User: The target is an anti-sigma factor antagonist from Pseudomonadota: MNLTTETVDGKTVLRLGEPRLDAHNSGELKDFMLRLLEGGGRHLIVDLSPVSFIDSSGLGALLSGQKNAALRSGAFMLAGLQPRVHAMFELTRLHRVFEIYSTVEDALRGE

The starting nanobody, numbered sequentially along the chain: DVQLVESGGGLVQPGGSLRLSCAASESISDWFFAAWYRQGPGEQRELVAVIDVFGTADYADSVKGRFTISRDNAKNMVYLLMSNLRPEDTAVYYCNRLNRKPWGQGTQVTVSS

Predicted structure:
């Protein structure tokens, strides 16, 4: 899966370079986020701006990232949700689980 | 905003037990996570237990095997059963939906001989 990272002001911006987050790649994303957190990257911003579709496996990976960051006294933020993905989060009330920002820049300033 | 009321804290001897309760002003059935945090004197608030909607729980290593988190969605309650308490468990305990504002006032647990 196409994953890139950038450290900005002590925060890790993780960009998903794929249009789908689903069963084909969610396990890889979950493992990658856990390795970042284990390596000391306690503040993750997940840039979902390329992502147009997320299924239950993809949601599970994001929820796992949230939990694992919290267990390490870290932060977990989502940024750049496309309108359709954001609407799905609201319908399922997942917007209440995650700290969601319109852009990565907003997420960087919010901390 | 949700209002959170923690209770059940107190003074207890080492090796003792306490059961903490958290009442939420809204339905917690939509909370994917429910959690307990603690903050000792001069310490940052830390997560000690988390439970998801499926009943799967995780714990900080410092409390694993001694603490049990549970939730009762019908009563809008989150619980923490603490066993074999140690002086280092002394802290203000808070419930939360996983590091999301607002926070309650917390409940003090003091473990001292």
């Amino acid at each position: 899966m196409n994953l890139t990272t950038e450290t900005v002001d002590g925060k890790t911006v993780l960009r998903l370079g794929e249009p789908r987050l689903d069963a084909h790649n969610s396990g890889e994303l979950k493992d990658f986020m856990l390795r970042l957190l284990e390596g000391g990257g306690r503040h993750l911003i997940v840039d979902l701006s390329p992502v147009s579709f997320i299924d239950s496996s993809g949601l599970g990976a994001l929820l796992s990232g949230q939990k694992n960051a919290a267990l390490r006294s870290g932060a977990f933020m989502l940024a750049g949700l496309q309108p359709r993905v954001h609407a799905m989060f609201e319908l399922t009330r997942l917007h209440r689980v995650f700290e969601i920002y319109s852009t990565v820049e907003d997420a960087l300033r919010g901390e | 905003d949700v209002q959170l009321v923690e209770s059940g804290g107190g003074l207890v001897q080492p090796g003792g037990s306490l059961r903490l309760s958290c009442a939420a002003s809204e339905s917690i059935s939509d909370w994917f996570f429910a959690a307990w945090y603690r903050q000792g004197p001069g310490e940052q608030r830390e997560l000690v237990a988390v439970i998801d909607v499926f009943g799967t729980a995780d714990y900080a290593d410092s409390v694993k095997g001694r603490f049990t988190i549970s939730r009762d969605n019908a009563k809008n309650m989150v619980y923490l059963l603490m066993s074999n308490l140690r002086p280092e468990d002394t802290a203000v305990y808070y419930c939360n939906r996983l590091n999301r504002k607002p926070w309650g006032q917390g409940t003090q647990v003091t473990v001292s001989s």

Advisor: All structures and binding outcomes here are computed rather than measured.

User: For the first trial, does L98G do anything to binding at all?

Advisor: Yes, it is predicted to weaken it sharply. The binder's Leu98, in CDR3, rests against the target's Gln66 and Ala70. Glycine removes that side chain and loosens the backbone, and no reliable binding pose emerges. The start remains the working design.

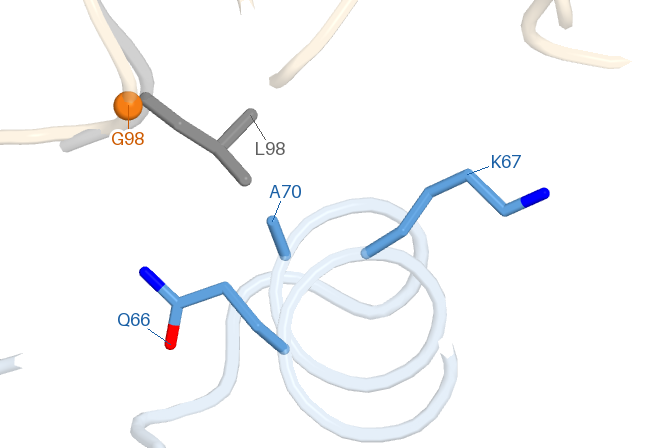
L98G laid onto the earlier pose near target Gln66, Lys67 and Ala70, with the old side chain gray, the new residue orange and the target blue. The close-ups each come from a single predicted structure, whose polar contacts are dashed; the text counts only contacts that most of the models share.

User: Will L98N let the binder engage the target more strongly?

Advisor: No, far less strongly in the prediction, so it is dropped. Asn98 finds no lasting partner, perhaps being too short and polar to replace leucine. The binder shifts, gaining contacts through Phe32 and Asp52 but losing the salt bridge from its Glu26 to target Arg96.

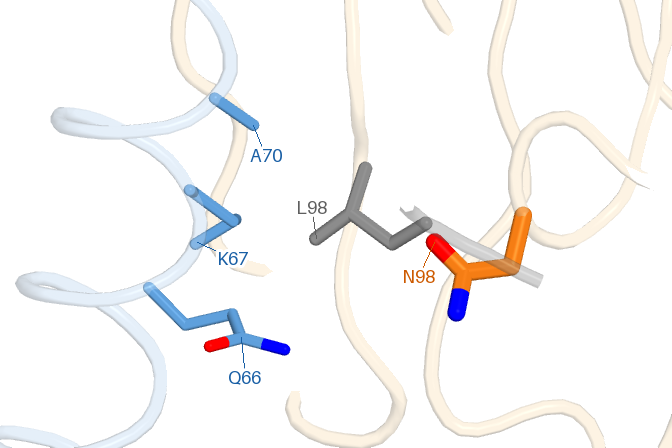
L98N beside target Gln66, Lys67 and Ala70.

User: Assume D58Q is introduced. Is binding predicted to drop?

Advisor: Yes, it is predicted to drop steeply. Asp58, in CDR2, lies against target Lys67 and Leu71 and forms a salt bridge with the lysine. Neutral glutamine cannot pair charges, which may be why the variant has no dependable pose. Aspartate stays.

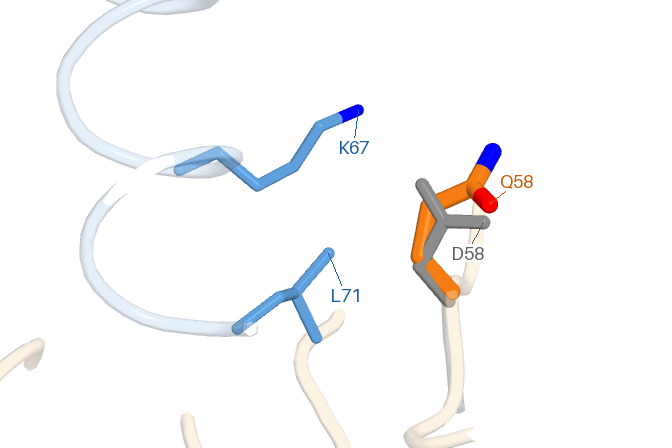
D58Q beside target Lys67 and Leu71.

User: So if I introduce F32L+L98A+N99D, does binding go down?

Advisor: Yes, predicted binding drops, and the set is discarded. The pose moves, and CDR1 position 32 trades target Leu63 for Leu94 and Val97. Ala98 loses leucine's contacts, while position 99 has no stable partner before or after. Binder Asp52 gains a salt bridge to Lys67, but Glu26 loses its own. No single substitution can be blamed.

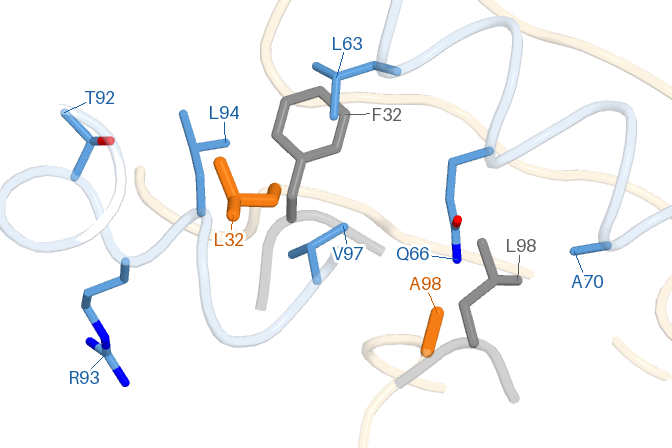
F32L and L98A near target Leu63, Gln66, Ala70, Leu94 and Val97.

User: Imagine a version differing from the working design only by L98Y. How would its affinity compare?

Advisor: Its predicted affinity is higher, and it becomes the working design. Tyr98 keeps the contacts with target Gln66 and Ala70 and adds a hydrogen bond to the Gln66 backbone. The binder resettles, bringing its Phe32 onto Leu94 and Val97, while its Glu26 and Asp30 give up salt bridges to target Arg96 and Arg93. Weaker variants shift similarly, so the tyrosine's own contacts probably make the difference.

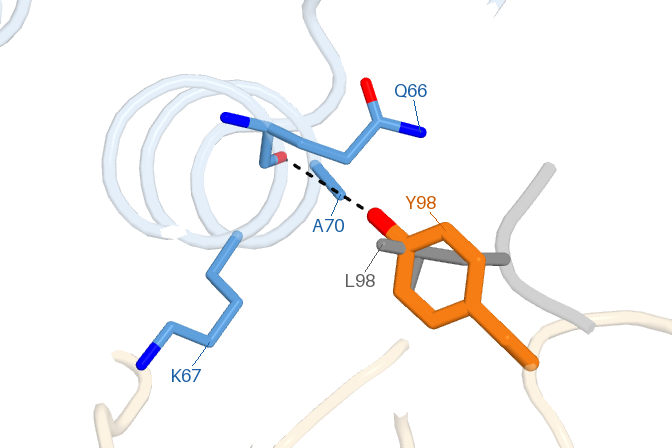
L98Y beside target Gln66, Lys67 and Ala70.

User: Would D58T be a step backward?

Advisor: Yes, predicted binding worsens greatly, so Asp58 stays. In this pose it still pairs with target Lys67. Threonine offers a hydroxyl but no charge, and no convincing complex is modelled.

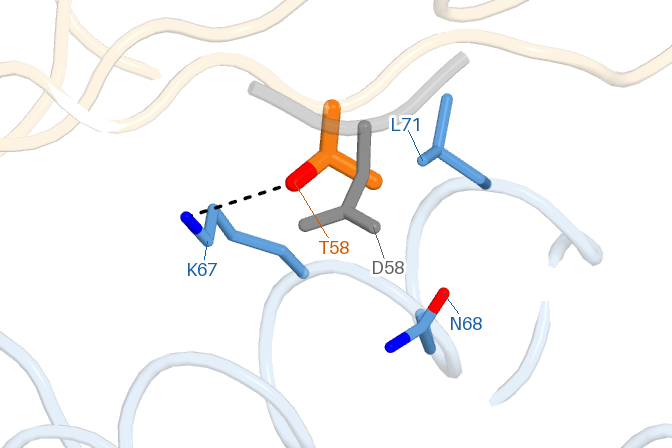
D58T near target Lys67, Asn68 and Leu71.

User: Does D58Y do anything to binding?

Advisor: Yes, it is predicted to weaken it severely, and is set aside. Tyrosine also gives up the salt bridge to target Lys67, and the pose is again uncertain. A large ring apparently cannot stand in for the charge.

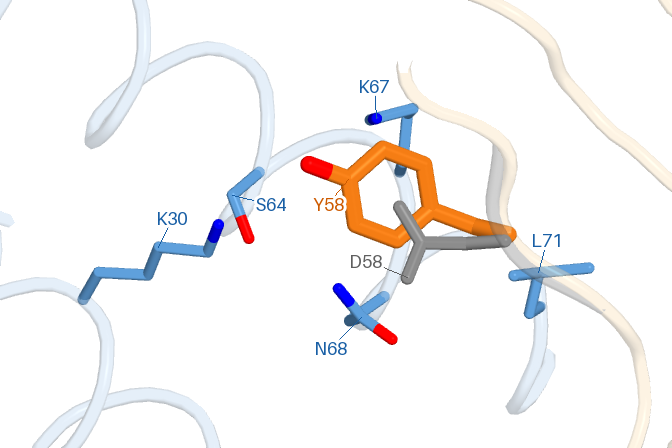
D58Y laid onto the earlier pose near target Lys67, Asn68 and Leu71.

User: Will F32A let the binder engage more strongly?

Advisor: No, less strongly by prediction. Phe32 covers target Leu94 and Val97, whereas alanine reaches only Val97. Binder Asp30 regains its salt bridge with Arg93, but that seemingly does not repay the lost hydrophobic contact. The working design is unchanged.

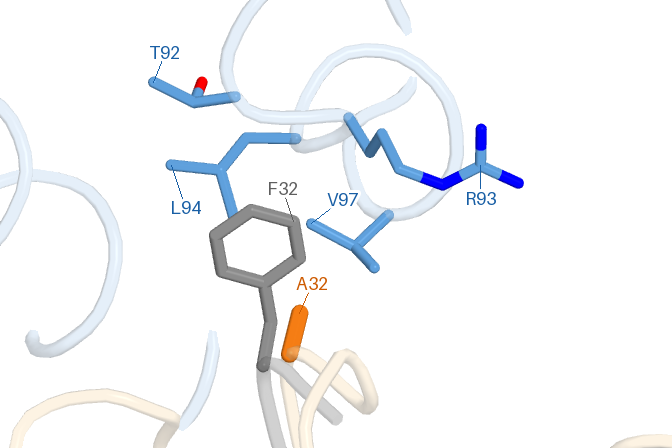
F32A near target Arg93, Leu94 and Val97.

User: Assume F32I is introduced. Is binding predicted to drop?

Advisor: No, it is predicted to rise, and Ile32 joins the working design. It holds on to target Leu94 and Val97 and adds Leu63, suggesting that a branched chain fits this nonpolar patch better than a flat ring. Elsewhere, binder Asp58 settles against Lys67, while Tyr98 loses its packing against Gln66.

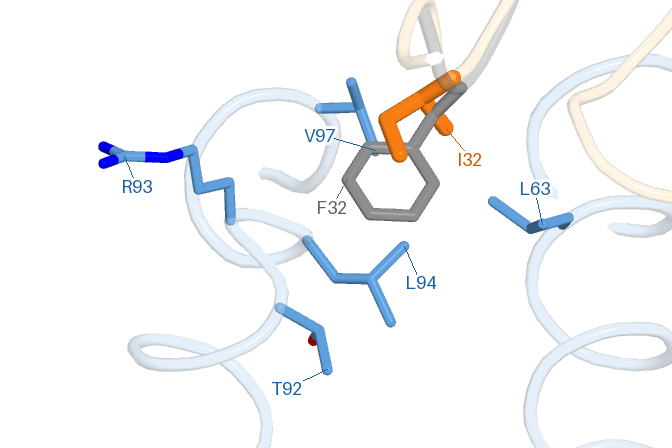
F32I among target Leu63, Leu94 and Val97.

User: If I introduce S29A+A34P+V53I, does binding go down?

Advisor: Yes, it is predicted to drop, so none is kept. Binder positions 29 and 34 have no persistent target contact either way, and CDR2 position 53 only grazes target Leu63 as valine or isoleucine. The contacts do not explain the loss. Proline might strain the backbone, but its effect is not isolated.

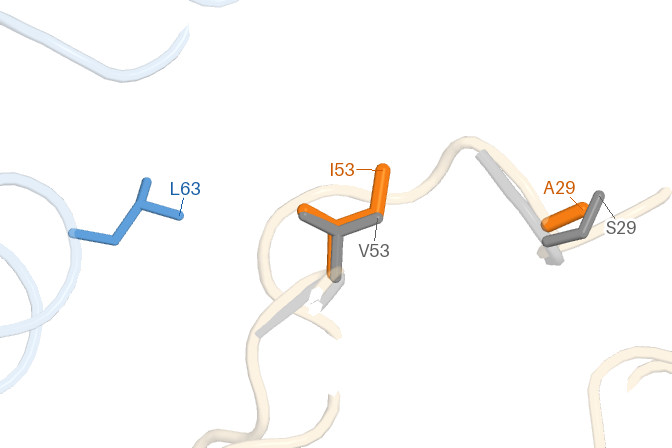
V53I and S29A, with target Leu63.

User: Imagine a version differing only by V53M+T56D+R100D. How would its affinity compare?

Advisor: The modelled affinity is higher, and all three enter the working design. The contacts hardly change: Met53 still brushes target Leu63, Asp56 keeps threonine's backbone hydrogen bond with Lys67, and position 100 has no regular partner before or after. Extra negative charge may suit the target's nearby lysines and arginines, but no one substitution can take the credit.

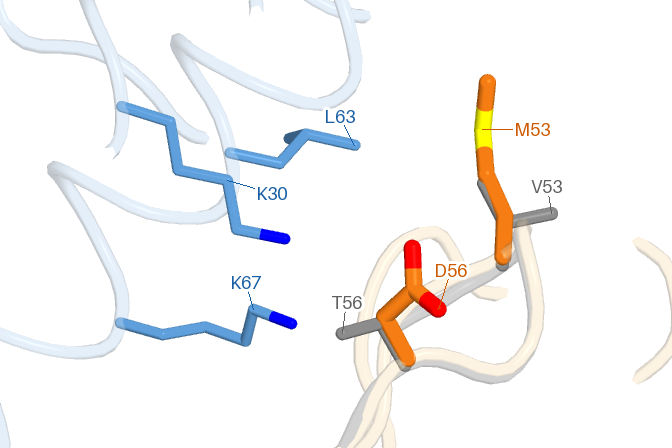
T56D and V53M near target Lys30, Leu63 and Lys67.

User: Would F54A be a step backward?

Advisor: Yes, predicted binding worsens dramatically. Phe54, in CDR2, lies across Ser56, Leu59, Gly60 and Leu63 on a target helix, where glycine's lack of a side chain likely leaves room for the ring. Alanine loses all those contacts, so phenylalanine stays.

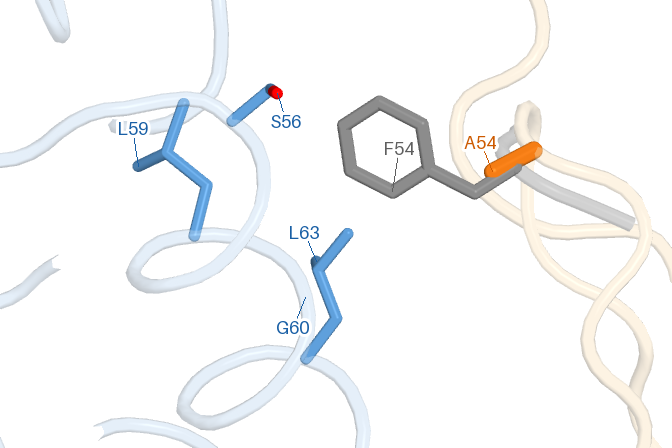
F54A facing target Ser56, Leu59, Gly60 and Leu63.

User: Does Y98A do anything to binding at all?

Advisor: Not really, it is predicted to be neutral, and the working design keeps Tyr98. Alanine gives up both a hydrogen bond and packing with target Gln66, so the contacts do not account for this. Position 98 matters in the starting design, but the substitutions adopted since may have made the binder less reliant on it.

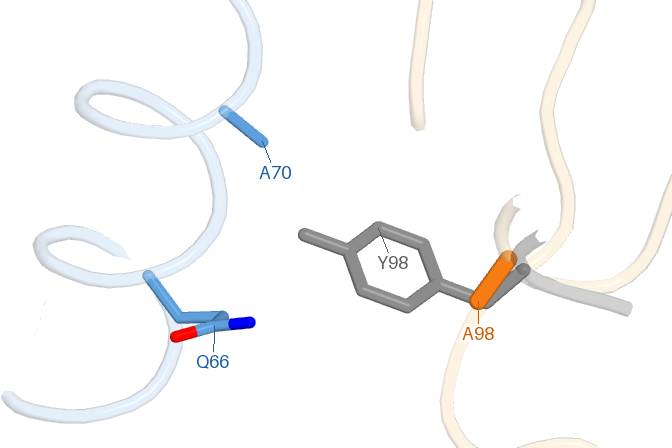
Y98A beside target Gln66 and Ala70.

User: Will D58I let the binder engage more strongly?

Advisor: No, it is expected to engage far less strongly and is not kept. Ile58 touches target Lys67, Asn68 and Leu71, but lacks aspartate's salt bridge to Lys67 and hydrogen bond to Asn68. Binder Val50 also leaves Leu71. Even new salt bridges from binder Asp56 to target Lys30 and Lys67 do not compensate, suggesting that the charge is needed at position 58 itself.

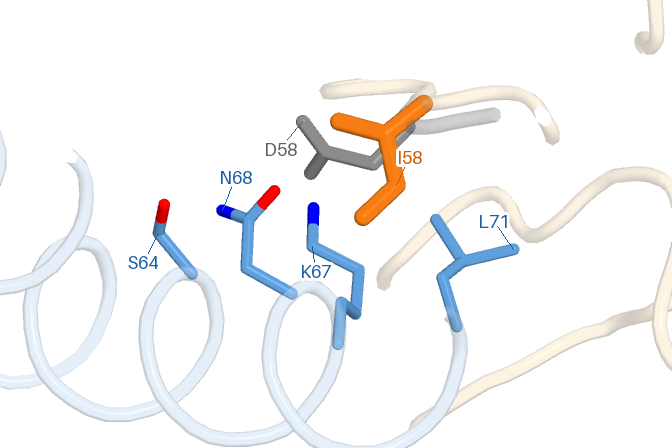
D58I beside target Lys67, Asn68 and Leu71.

User: Assume I32G is introduced. Is binding predicted to drop?

Advisor: Yes, it is predicted to drop. Ile32 now nestles against target Arg93, Leu94 and Val97, while glycine only skims Val97. Binder Tyr98 picks up Ala70, but the uncovered nonpolar patch probably costs more, as with alanine. Isoleucine stays.

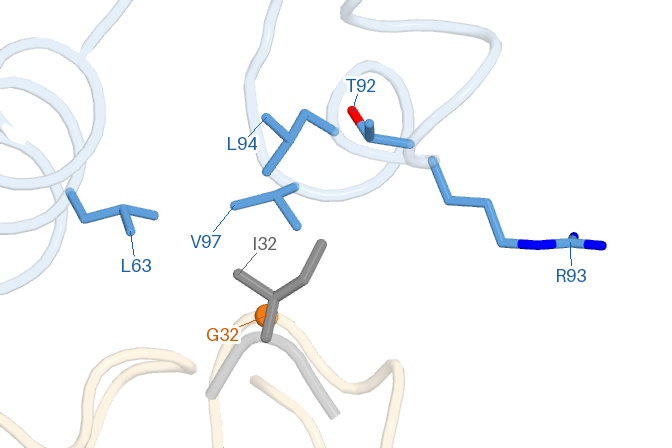
I32G near target Arg93, Leu94 and Val97.

User: If I introduce F54H, does binding go down?

Advisor: Yes, predicted binding falls a long way, and Phe54 is retained. Histidine keeps only target Leu59, losing Ser56, Gly60 and Leu63, although binder Tyr98 again gains Ala70. Its smaller, more polar ring seems a poor match for this largely nonpolar surface.

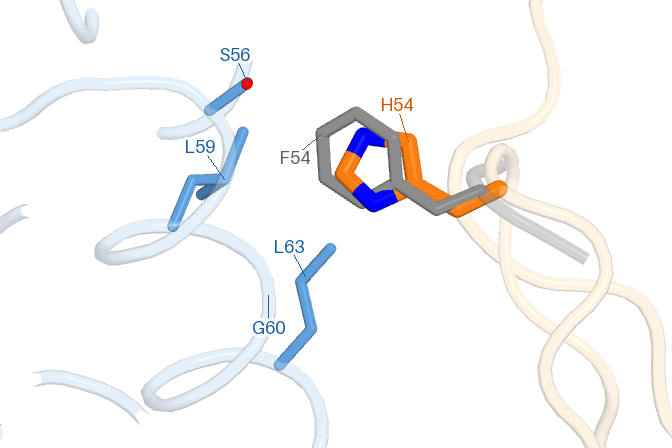
F54H facing target Ser56, Leu59, Gly60 and Leu63.

User: Which design comes out best overall?

Advisor: The one carrying F32I+V53M+T56D+L98Y+R100D, predicted to bind far better than the start, with a confidently modelled interface: DVQLVESGGGLVQPGGSLRLSCAASESISDWIFAAWYRQGPGEQRELVAVIDMFGDADYADSVKGRFTISRDNAKNMVYLLMSNLRPEDTAVYYCNRYNDKPWGQGTQVTVSS

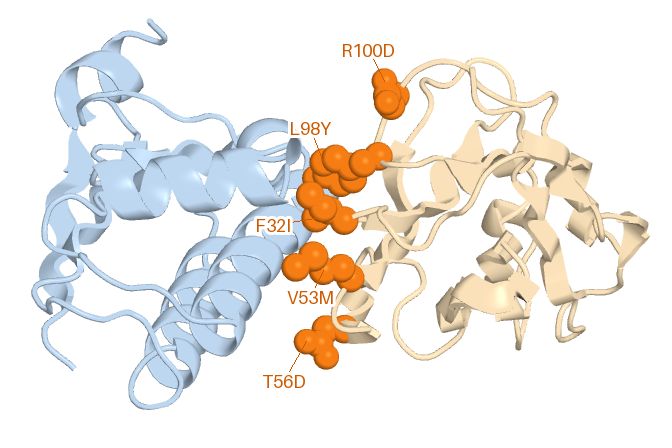
The whole final complex, with the target pale blue, the binder pale orange and side chains that differ from the start as orange spheres.

User: What does this target want from a binder?

Advisor: The predictions favor nonpolar contacts on either side of target Leu63, together with negative charge facing target Lys67. On the binder, that means phenylalanine at 54 against the helix around Leu59 and Gly60, a sizeable hydrophobic side chain at 32 against Leu94 and Val97, with isoleucine the best tried, and aspartate at 58 meeting Lys67 and Asn68.

Binder Phe33, Leu47 and Val50 add packing along the Leu63 to Leu71 stretch, while Asp52 and Asp61 pair with target Lys67 and Arg72, though none of these binder positions is varied here. At 98, tyrosine helps early on, yet alanine does about as well in the final design.

The predictions argue against uncharged residues at 58, alanine or histidine at 54, very small residues at 32 and, at least in the starting design, glycine or asparagine at 98.